Mutations in a minibinder against a Clostridiaceae thioredoxin family protein

The target was a thioredoxin family protein from a Clostridiaceae bacterium.

Target sequence: MKKTVKVEVCACTRCSMVGSMEIAQDILLLQSKLDEEGELKYDIELSHISRSDLNKEGYKSPIVFVNDEMFTAADSSTIMDAIVRASKAE

Starting binder sequence: SYVERVGEEAMRRVRQLEASDKEADDLLVWFMEQVTNAPSKKERKVNLRVAKEFRQAVFEAIVAANN

Modelled complex:
Amino acid sequence: MKKTVKVEVCACTRCSMVGSMEIAQDILLLQSKLDEEGELKYDIELSHISRSDLNKEGYKSPIVFVNDEMFTAADSSTIMDAIVRASKAE
Amino acid sequence: SYVERVGEEAMRRVRQLEASDKEADDLLVWFMEQVTNAPSKKERKVNLRVAKEFRQAVFEAIVAANN
């Protein structure tokens, strides 16, 4: 049985300027590797949102949610670690 | 092709942008969803160059609308 990790990446103009597109690309590459393995690994449900309202409130871009945990000023290393941790949580 | 249809619709929407940050944000969300939810898993990979080119087109449309 495969666990699903939900990831929401902010695609607003500000977040896209500071790395959100690169984060999304790295998540898709990870998903592609997981699809190739196909079994005891987890699945990633990637979607895009706009949280420019949070940017206006002063939260630093890019903004990413992993299973509802908010990450600000996110980078690929941090989000990949969060996805792996979420895949192992109960 | 799927990518060509998405690109054509994307540029049509860019030309209709007003000076609204919300419309630009919504368009980028829509575009990224189309790219990452393409019909096949291999087509779902984000083409970073294309995405950056589209982001630039959106920014230019916003600047033009604010003049």
């Amino acid at each position: 049985m495969k666990k699903t990790v939900k990831v929401e990446v902010c695609a607003c103009t500000r977040c896209s300027m500071v790395g959100s597109m690169e984060i999304a690309q790295d998540i898709l590459l990870l998903q592609s590797k997981l699809d190739e393995e196909g079994e005891l690994k987890y699945d990633i449900e990637l979607s895009h949102i706009s949280r420019s309202d949070l940017n206006k409130e002063g939260y630093k871009s890019p903004i990413v949610f992993v299973n509802d945990e908010m990450f600000t000023a996110a980078d690929s290393s941090t989000i990949m670690d969060a996805i792996v941790r979420a895949s192992k949580a109960e | 092709s799927y990518v060509e249809r998405v690109g054509e619709e994307a540029m049509r929407r860019v030309r209709q942008l007003e000076a609204s940050d919300k419309e630009a944000d919504d368009l980028l969300v829509w575009f990224m969803e189309q790219v990452t939810n393409a019909p096949s898993k291999k087509e779902r990979k984000v083409n970073l160059r294309v995405a950056k080119e589209f982001r630039q087109a959106v920014f230019e449309a916003i600047v033009a609308a604010n003049n």

All structures and outcomes described here were predicted by computation, and none was measured in an experiment.

The first variant put phenylalanine in place of the binder's Leu28, and it outperformed the starting design in silico by a wide margin. In the binder's second helix, leucine had rested against the target's Thr13 alone, whereas the ring also reached Ala11, Ser16 and Met21. The larger nonpolar side chain probably filled space that leucine had left open. Nearby, the binder's Arg55 gained a salt bridge to the target's Glu22. This variant became the parent.

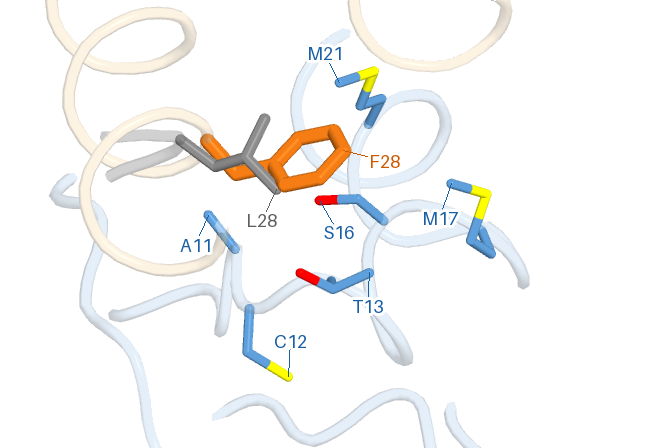
Phenylalanine (orange) in place of Leu28 (gray), with target residues in blue, including Ala11, Thr13, Ser16 and Met21. The close-ups each come from a single predicted structure, whose polar contacts are dashed; only those that persist from model to model count as bonds in the text.

With proline in place of Asp25, in the same helix, the modelled interaction got weaker. Aspartate had lain against the target's Cys12 and formed hydrogen bonds to Ser52 and to the side chain and backbone of Thr13. Proline only grazed the target, and its side chain cannot form such bonds, which likely explains the setback. The parent was kept.

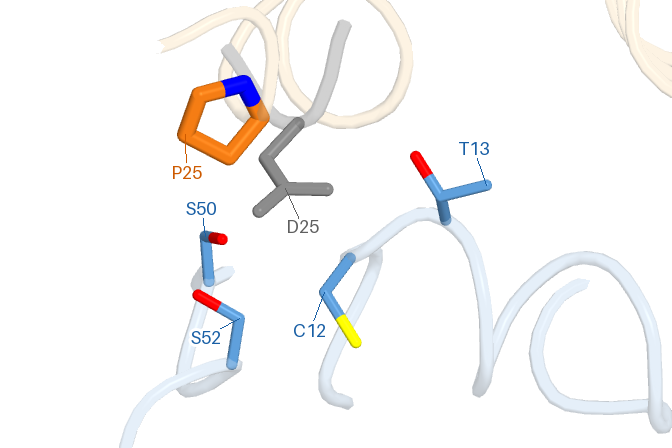
Proline in place of Asp25, beside the target's Cys12, Thr13, Ser50 and Ser52.

Glutamine in place of Phe28, together with phenylalanine in place of Val29, had a strongly negative predicted effect. Of the target residues that Phe28 had covered, glutamine retained only Thr13. Valine had fitted against the target's His48, Ile49 and Ser50, and its bulkier replacement lost Ser50. Either mutation could have been responsible, and neither was retained.

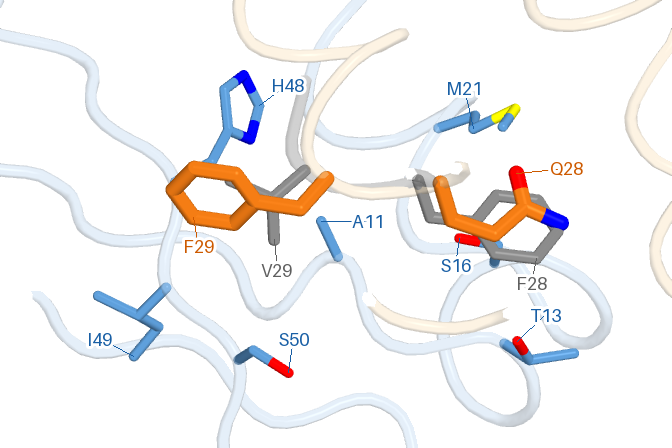
Glutamine in place of Phe28 and phenylalanine in place of Val29, near the target's Thr13, Met21, His48 and Ile49.

A variant with tyrosine in place of Thr36 and lysine in place of Phe59 greatly underperformed the parent in silico. Tyrosine preserved threonine's contact with the target's Leu46 and its hydrogen bond to His48, and spread onto the target's Leu28 and Ser47. However, the binder's Val29 left its site along His48 to Ser50. In the third helix, lysine still met the target's Met17, but brought a charge to a nonpolar contact. The two effects could not be separated.

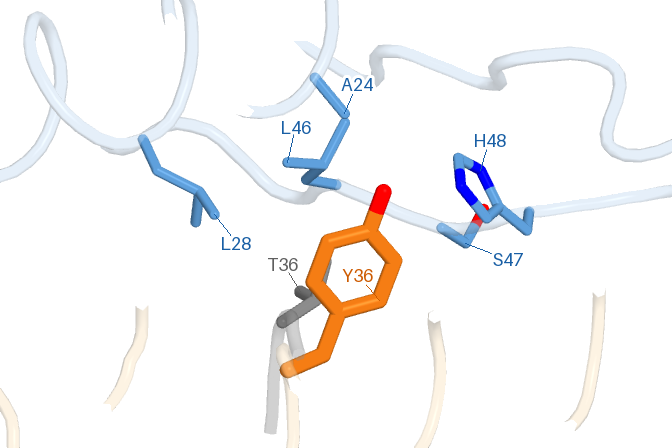
Tyrosine in place of Thr36, with the target's Leu28, Leu46, Ser47 and His48.

The modelled interaction became much weaker with glutamate in place of Phe28 and valine in place of Leu48. The binder could no longer be placed reliably on the target, so the new contacts were unknown. A carboxylate would plausibly be a poor substitute for the ring beside the target's Ala11 and Met21, but shortening the leucine that had leaned on the target's Gln25 may also have contributed.

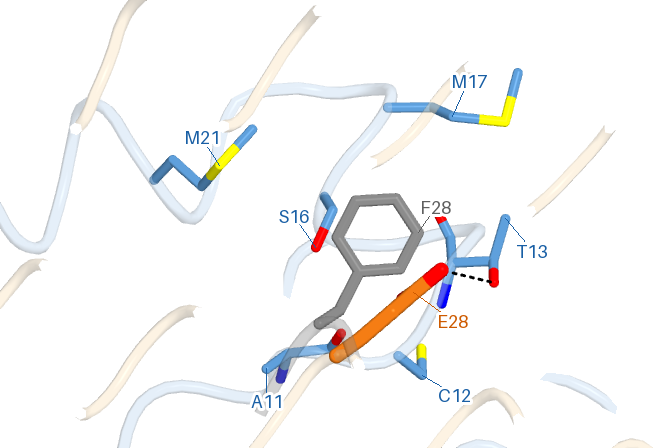
Glutamate in place of Phe28, with the target's Ala11, Thr13, Ser16 and Met21.

Threonine in place of Arg44, in the third helix, had a large negative predicted effect. Arginine had touched the target's Leu28 and formed a hydrogen bond to Ser32. The variant gave no dependable model of the complex, leaving the cause uncertain. One possibility was that threonine, which branches close to the backbone, suited this helical position poorly.

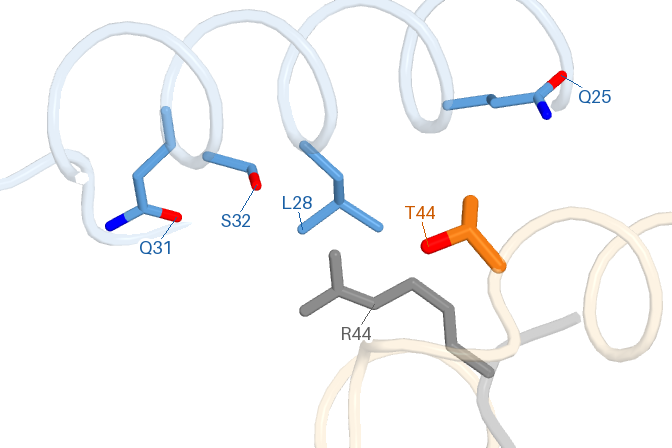
Threonine in place of Arg44, near the target's Leu28 and Ser32.

Combining proline in place of Phe28 with alanine in place of Val58 made the modelled interaction far weaker. Proline reached only the target's Ala11, and alanine lost the contact that valine had made with Met17. The binder's Asp25 also came away from the target's Cys12 and Thr13. Both mutations removed nonpolar surface, and proline may additionally have distorted the helix carrying Asp25.

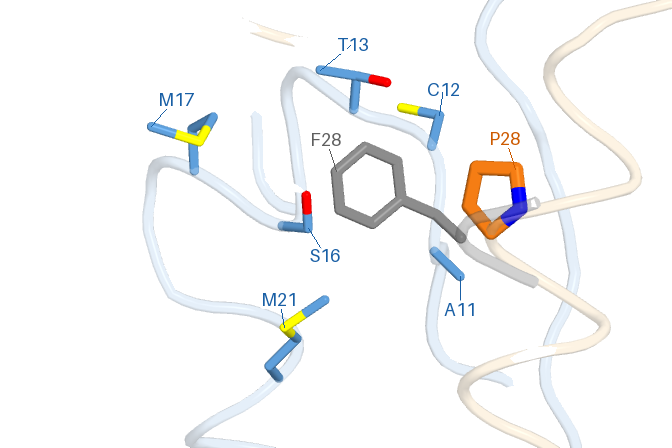
Proline in place of Phe28, with the target's Ala11, Cys12, Thr13 and Met21.

With tyrosine in place of Val29, the binder fell far behind its parent in silico. Like phenylalanine before it, tyrosine touched the target's His48 and Ile49 but not Ser50. The binder's Phe28 lost the target's Ala11, while its Met32 and Glu33 each lost an interaction with His48. As the only mutation here, the ring appeared too bulky to let the helix sit properly against the target's strand.

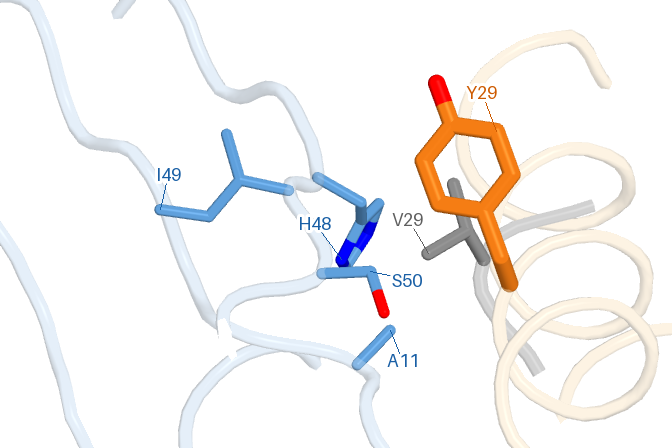
Tyrosine in place of Val29, beside the target's His48, Ile49 and Ser50.

The predicted effect of asparagine in place of Phe59 was sharply negative. Phenylalanine had rested on the target's Met17, whereas the small polar amide only brushed Met17 and Thr13. The binder's Asp25 also lost its hydrogen bond to the target's Ser52, and its Phe28 lost Thr13. A large side chain against Met17 seemed to help seat this end of the binder.

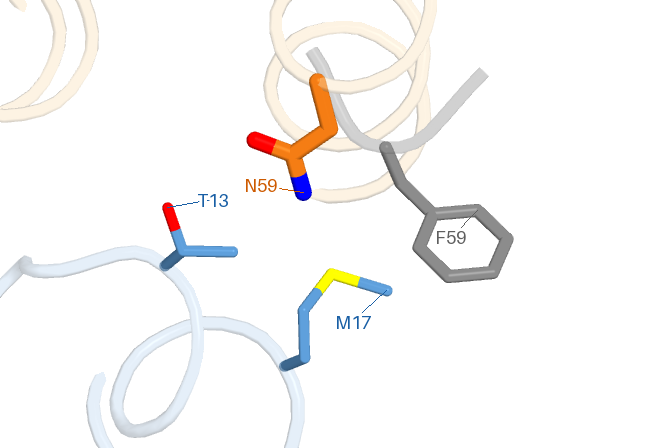
Asparagine in place of Phe59, near the target's Thr13 and Met17, with the old binder laid onto the new pose.

With aspartate in place of Glu43 and glutamine in place of Arg44, the modelled interaction got stronger. Neither residue at position 43 made a lasting contact with the target. Glutamine barely reached the target's Leu28 and gave up arginine's hydrogen bond to Ser32, which the binder's Lys41 took over. Arginine was therefore dispensable in this combination, but the contacts did not clearly explain the gain, and neither mutation could be credited alone. Both were carried forward in the new parent.

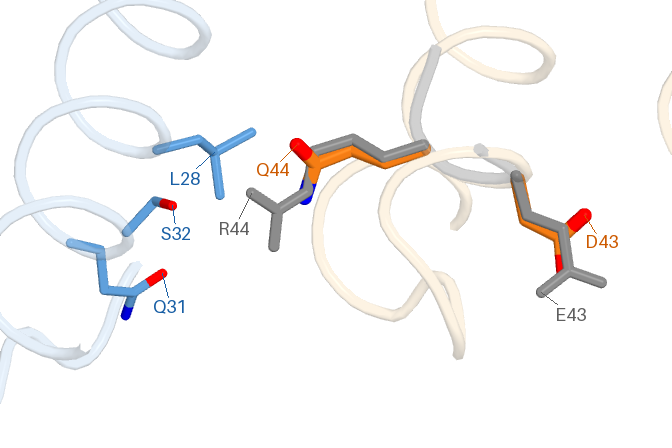
Glutamine in place of Arg44 and aspartate in place of Glu43, with the target's Leu28, Gln31 and Ser32.

Glycine in place of Leu48 greatly underperformed the new parent in silico. Leucine's contact with the target's Gln25 disappeared. Further along the third helix, the binder's Ala51 left the target's Met21, and its Lys52 lost both a salt bridge to Glu22 and a hydrogen bond to Gln25. Glycine offers no side chain and tends to destabilize helices, so it may have loosened this whole stretch.

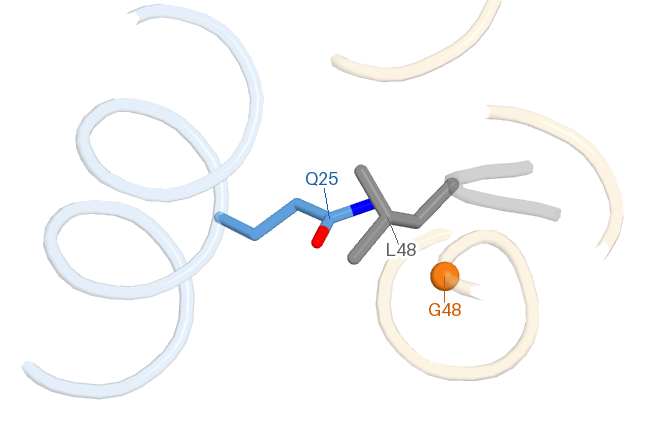
Glycine in place of Leu48, near the target's Gln25, with the old binder laid onto the new pose.

Glutamine in place of Val29 and leucine in place of Lys52 together left the modelled interaction much weaker. Glutamine kept the target's Ile49 and formed a hydrogen bond to the backbone of Ser50, but lost His48. Leucine settled against the target's Met21 and could not replace lysine's polar bonds to Glu22 and Gln25. The new contacts apparently did not make up for the old, although the share of each mutation was unknown.

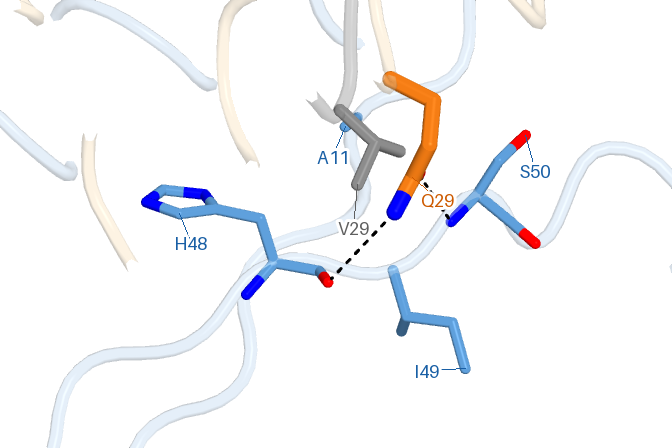
Glutamine in place of Val29, beside the target's His48, Ile49 and Ser50.

Glutamine in place of Met32, in the second helix, had a strongly negative predicted effect. It met the same target residues as methionine, Met21 and His48, and kept the backbone hydrogen bond to His48, so its own contacts did not explain the result. Burying a polar amide against Met21 may have been costly. Elsewhere, the binder's Ala51 lost the target's Met21, and its Lys52 lost the salt bridge to Glu22.

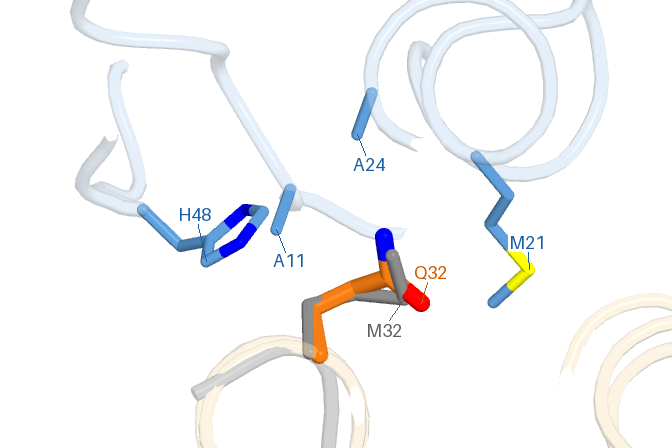
Glutamine in place of Met32, with the target's Ala11, Met21, Ala24 and His48.

A variant with glutamate in place of Arg55 did far worse than the parent in silico, and its position on the target was unresolved. From the third helix, arginine had stretched along the target's Met17 and Met21, donated a hydrogen bond to the backbone of Ser16 and paired with Glu22. Glutamate could supply neither polar interaction, and its negative charge would probably have repelled Glu22.

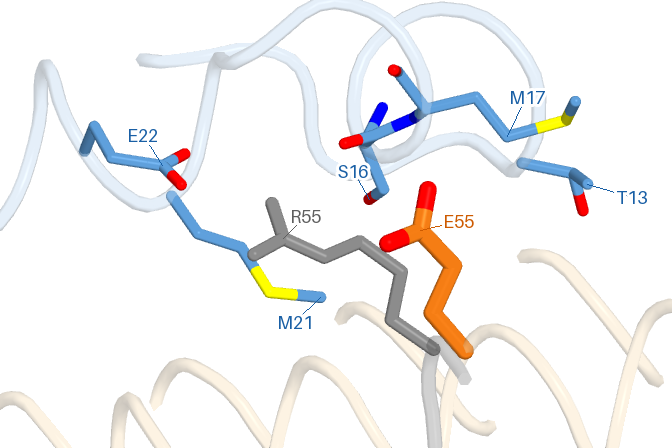
Glutamate in place of Arg55, with the target's Ser16, Met17, Met21 and Glu22.

When glutamine in place of Phe28 was paired with histidine in place of Lys52, the modelled interaction weakened greatly. This time glutamine formed hydrogen bonds to the target's Thr13 and Ser16, but again missed Ala11 and Met21. Histidine touched the target's Glu22 without lysine's salt bridge or its bond to Gln25. The result was consistent with a preference for nonpolar bulk at position 28, though that mutation was not isolated.

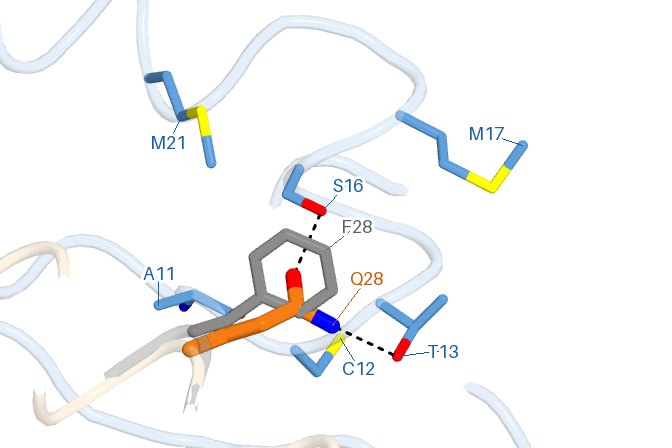
Glutamine in place of Phe28, with the target's Ala11, Thr13, Ser16 and Met21.

Arginine in place of Phe59 underperformed the parent in silico, though not drastically. It stayed against the target's Met17 and added a hydrogen bond to that residue's backbone. Its long side chain may have preserved some of the packing that asparagine had lost, but the neutral ring still seemed the better partner for methionine.

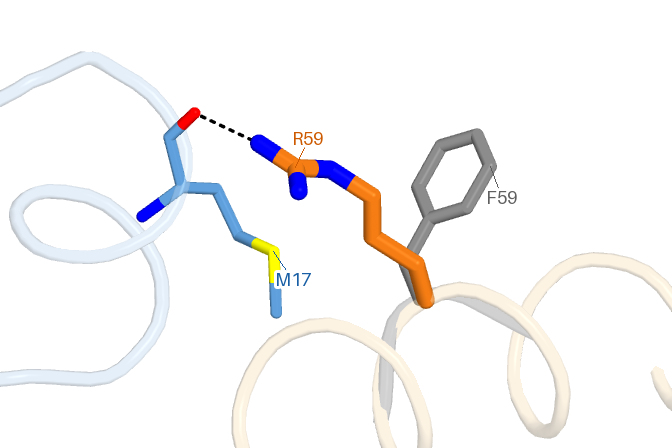
Arginine in place of Phe59, beside the target's Met17.

The predicted effect was heavily negative for valine in place of Asp25 combined with alanine in place of Leu48, and no trustworthy binding arrangement emerged. Valine could not reproduce aspartate's hydrogen bonds to the target's Thr13 and Ser52, and alanine offered less surface to Gln25. Each position had already suffered from a single mutation, so both may have contributed.

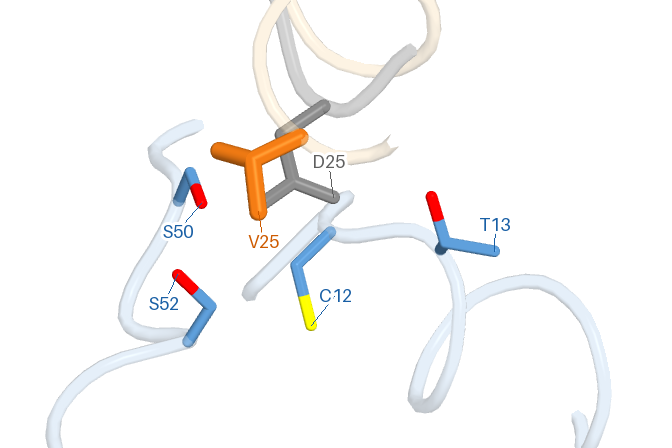
Valine in place of Asp25, near the target's Cys12, Thr13 and Ser52, with the variant laid onto the earlier design's pose.

Tyrosine in place of Met32, along with leucine in place of Arg55, made the modelled interaction far weaker and left the binder's placement uncertain. A rigid ring may have fitted poorly where methionine had lain against the target's Met21 and His48, and leucine lacked arginine's means of bonding to Ser16 and Glu22. Neither explanation could be tested separately, and the parent was kept.

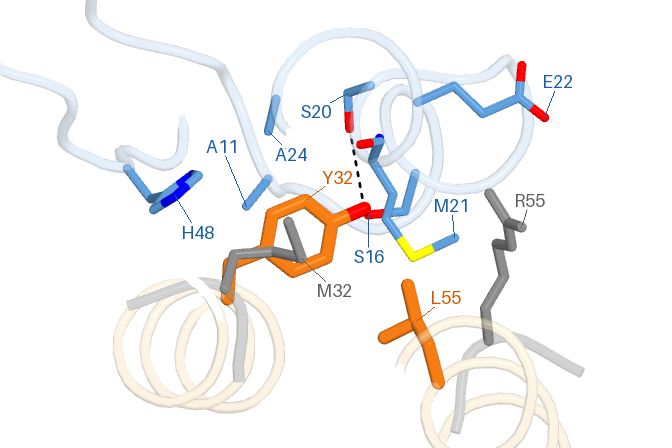
Tyrosine in place of Met32 and leucine in place of Arg55, with the target's Ser16, Met21, Glu22 and His48.

The best design overall carried phenylalanine in place of Leu28, aspartate in place of Glu43 and glutamine in place of Arg44. It far outperformed the starting design in silico, and its interface was predicted with confidence.

Final binder sequence: SYVERVGEEAMRRVRQLEASDKEADDLFVWFMEQVTNAPSKKDQKVNLRVAKEFRQAVFEAIVAANN

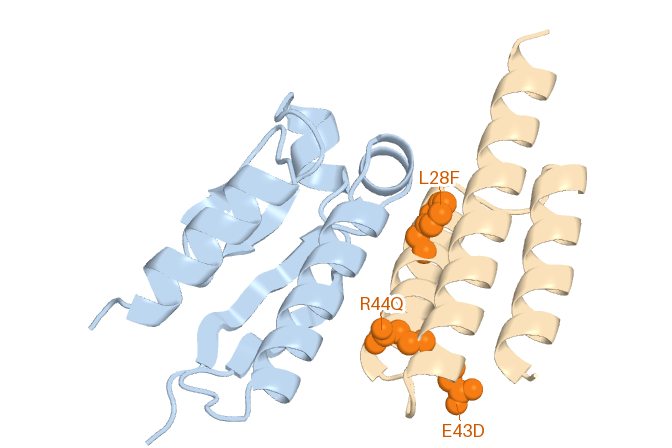
The final complex, with the target in pale blue, the binder in pale orange and the side chains that differ from the start as orange spheres.

The predictions favored a binder that covered the target's Met17 and Met21 with largely nonpolar surface and made specific polar bonds around them. On the binder's second helix, this meant an aromatic ring at position 28 reaching the target's Ala11, Thr13, Ser16 and Met21, a compact valine at 29 against His48 to Ser50, and a flexible, nonpolar methionine at 32. Aspartate at 25 supplied hydrogen bonds to the target's Thr13 and Ser52, while the binder's Glu33 and Thr36 bonded to His48.

On the third helix, the predictions favored leucine at 48 against the target's Gln25, arginine at 55 linking Ser16 and Glu22, and phenylalanine at 59 on Met17. The binder's Lys52 also paired with Glu22 and its Val58 rested on Met17, although these were only ever mutated alongside other residues. At the edge, aspartate at 43 and glutamine at 44 were favored as a pair, with the binder's Lys41 reaching the target's Ser32 and Glu36. The modelled interaction suffered with proline or glycine in the contacting helices, a ring at 29, threonine at 44, polar replacements for the nonpolar residues facing the target's methionines, and a negative charge facing its Glu22.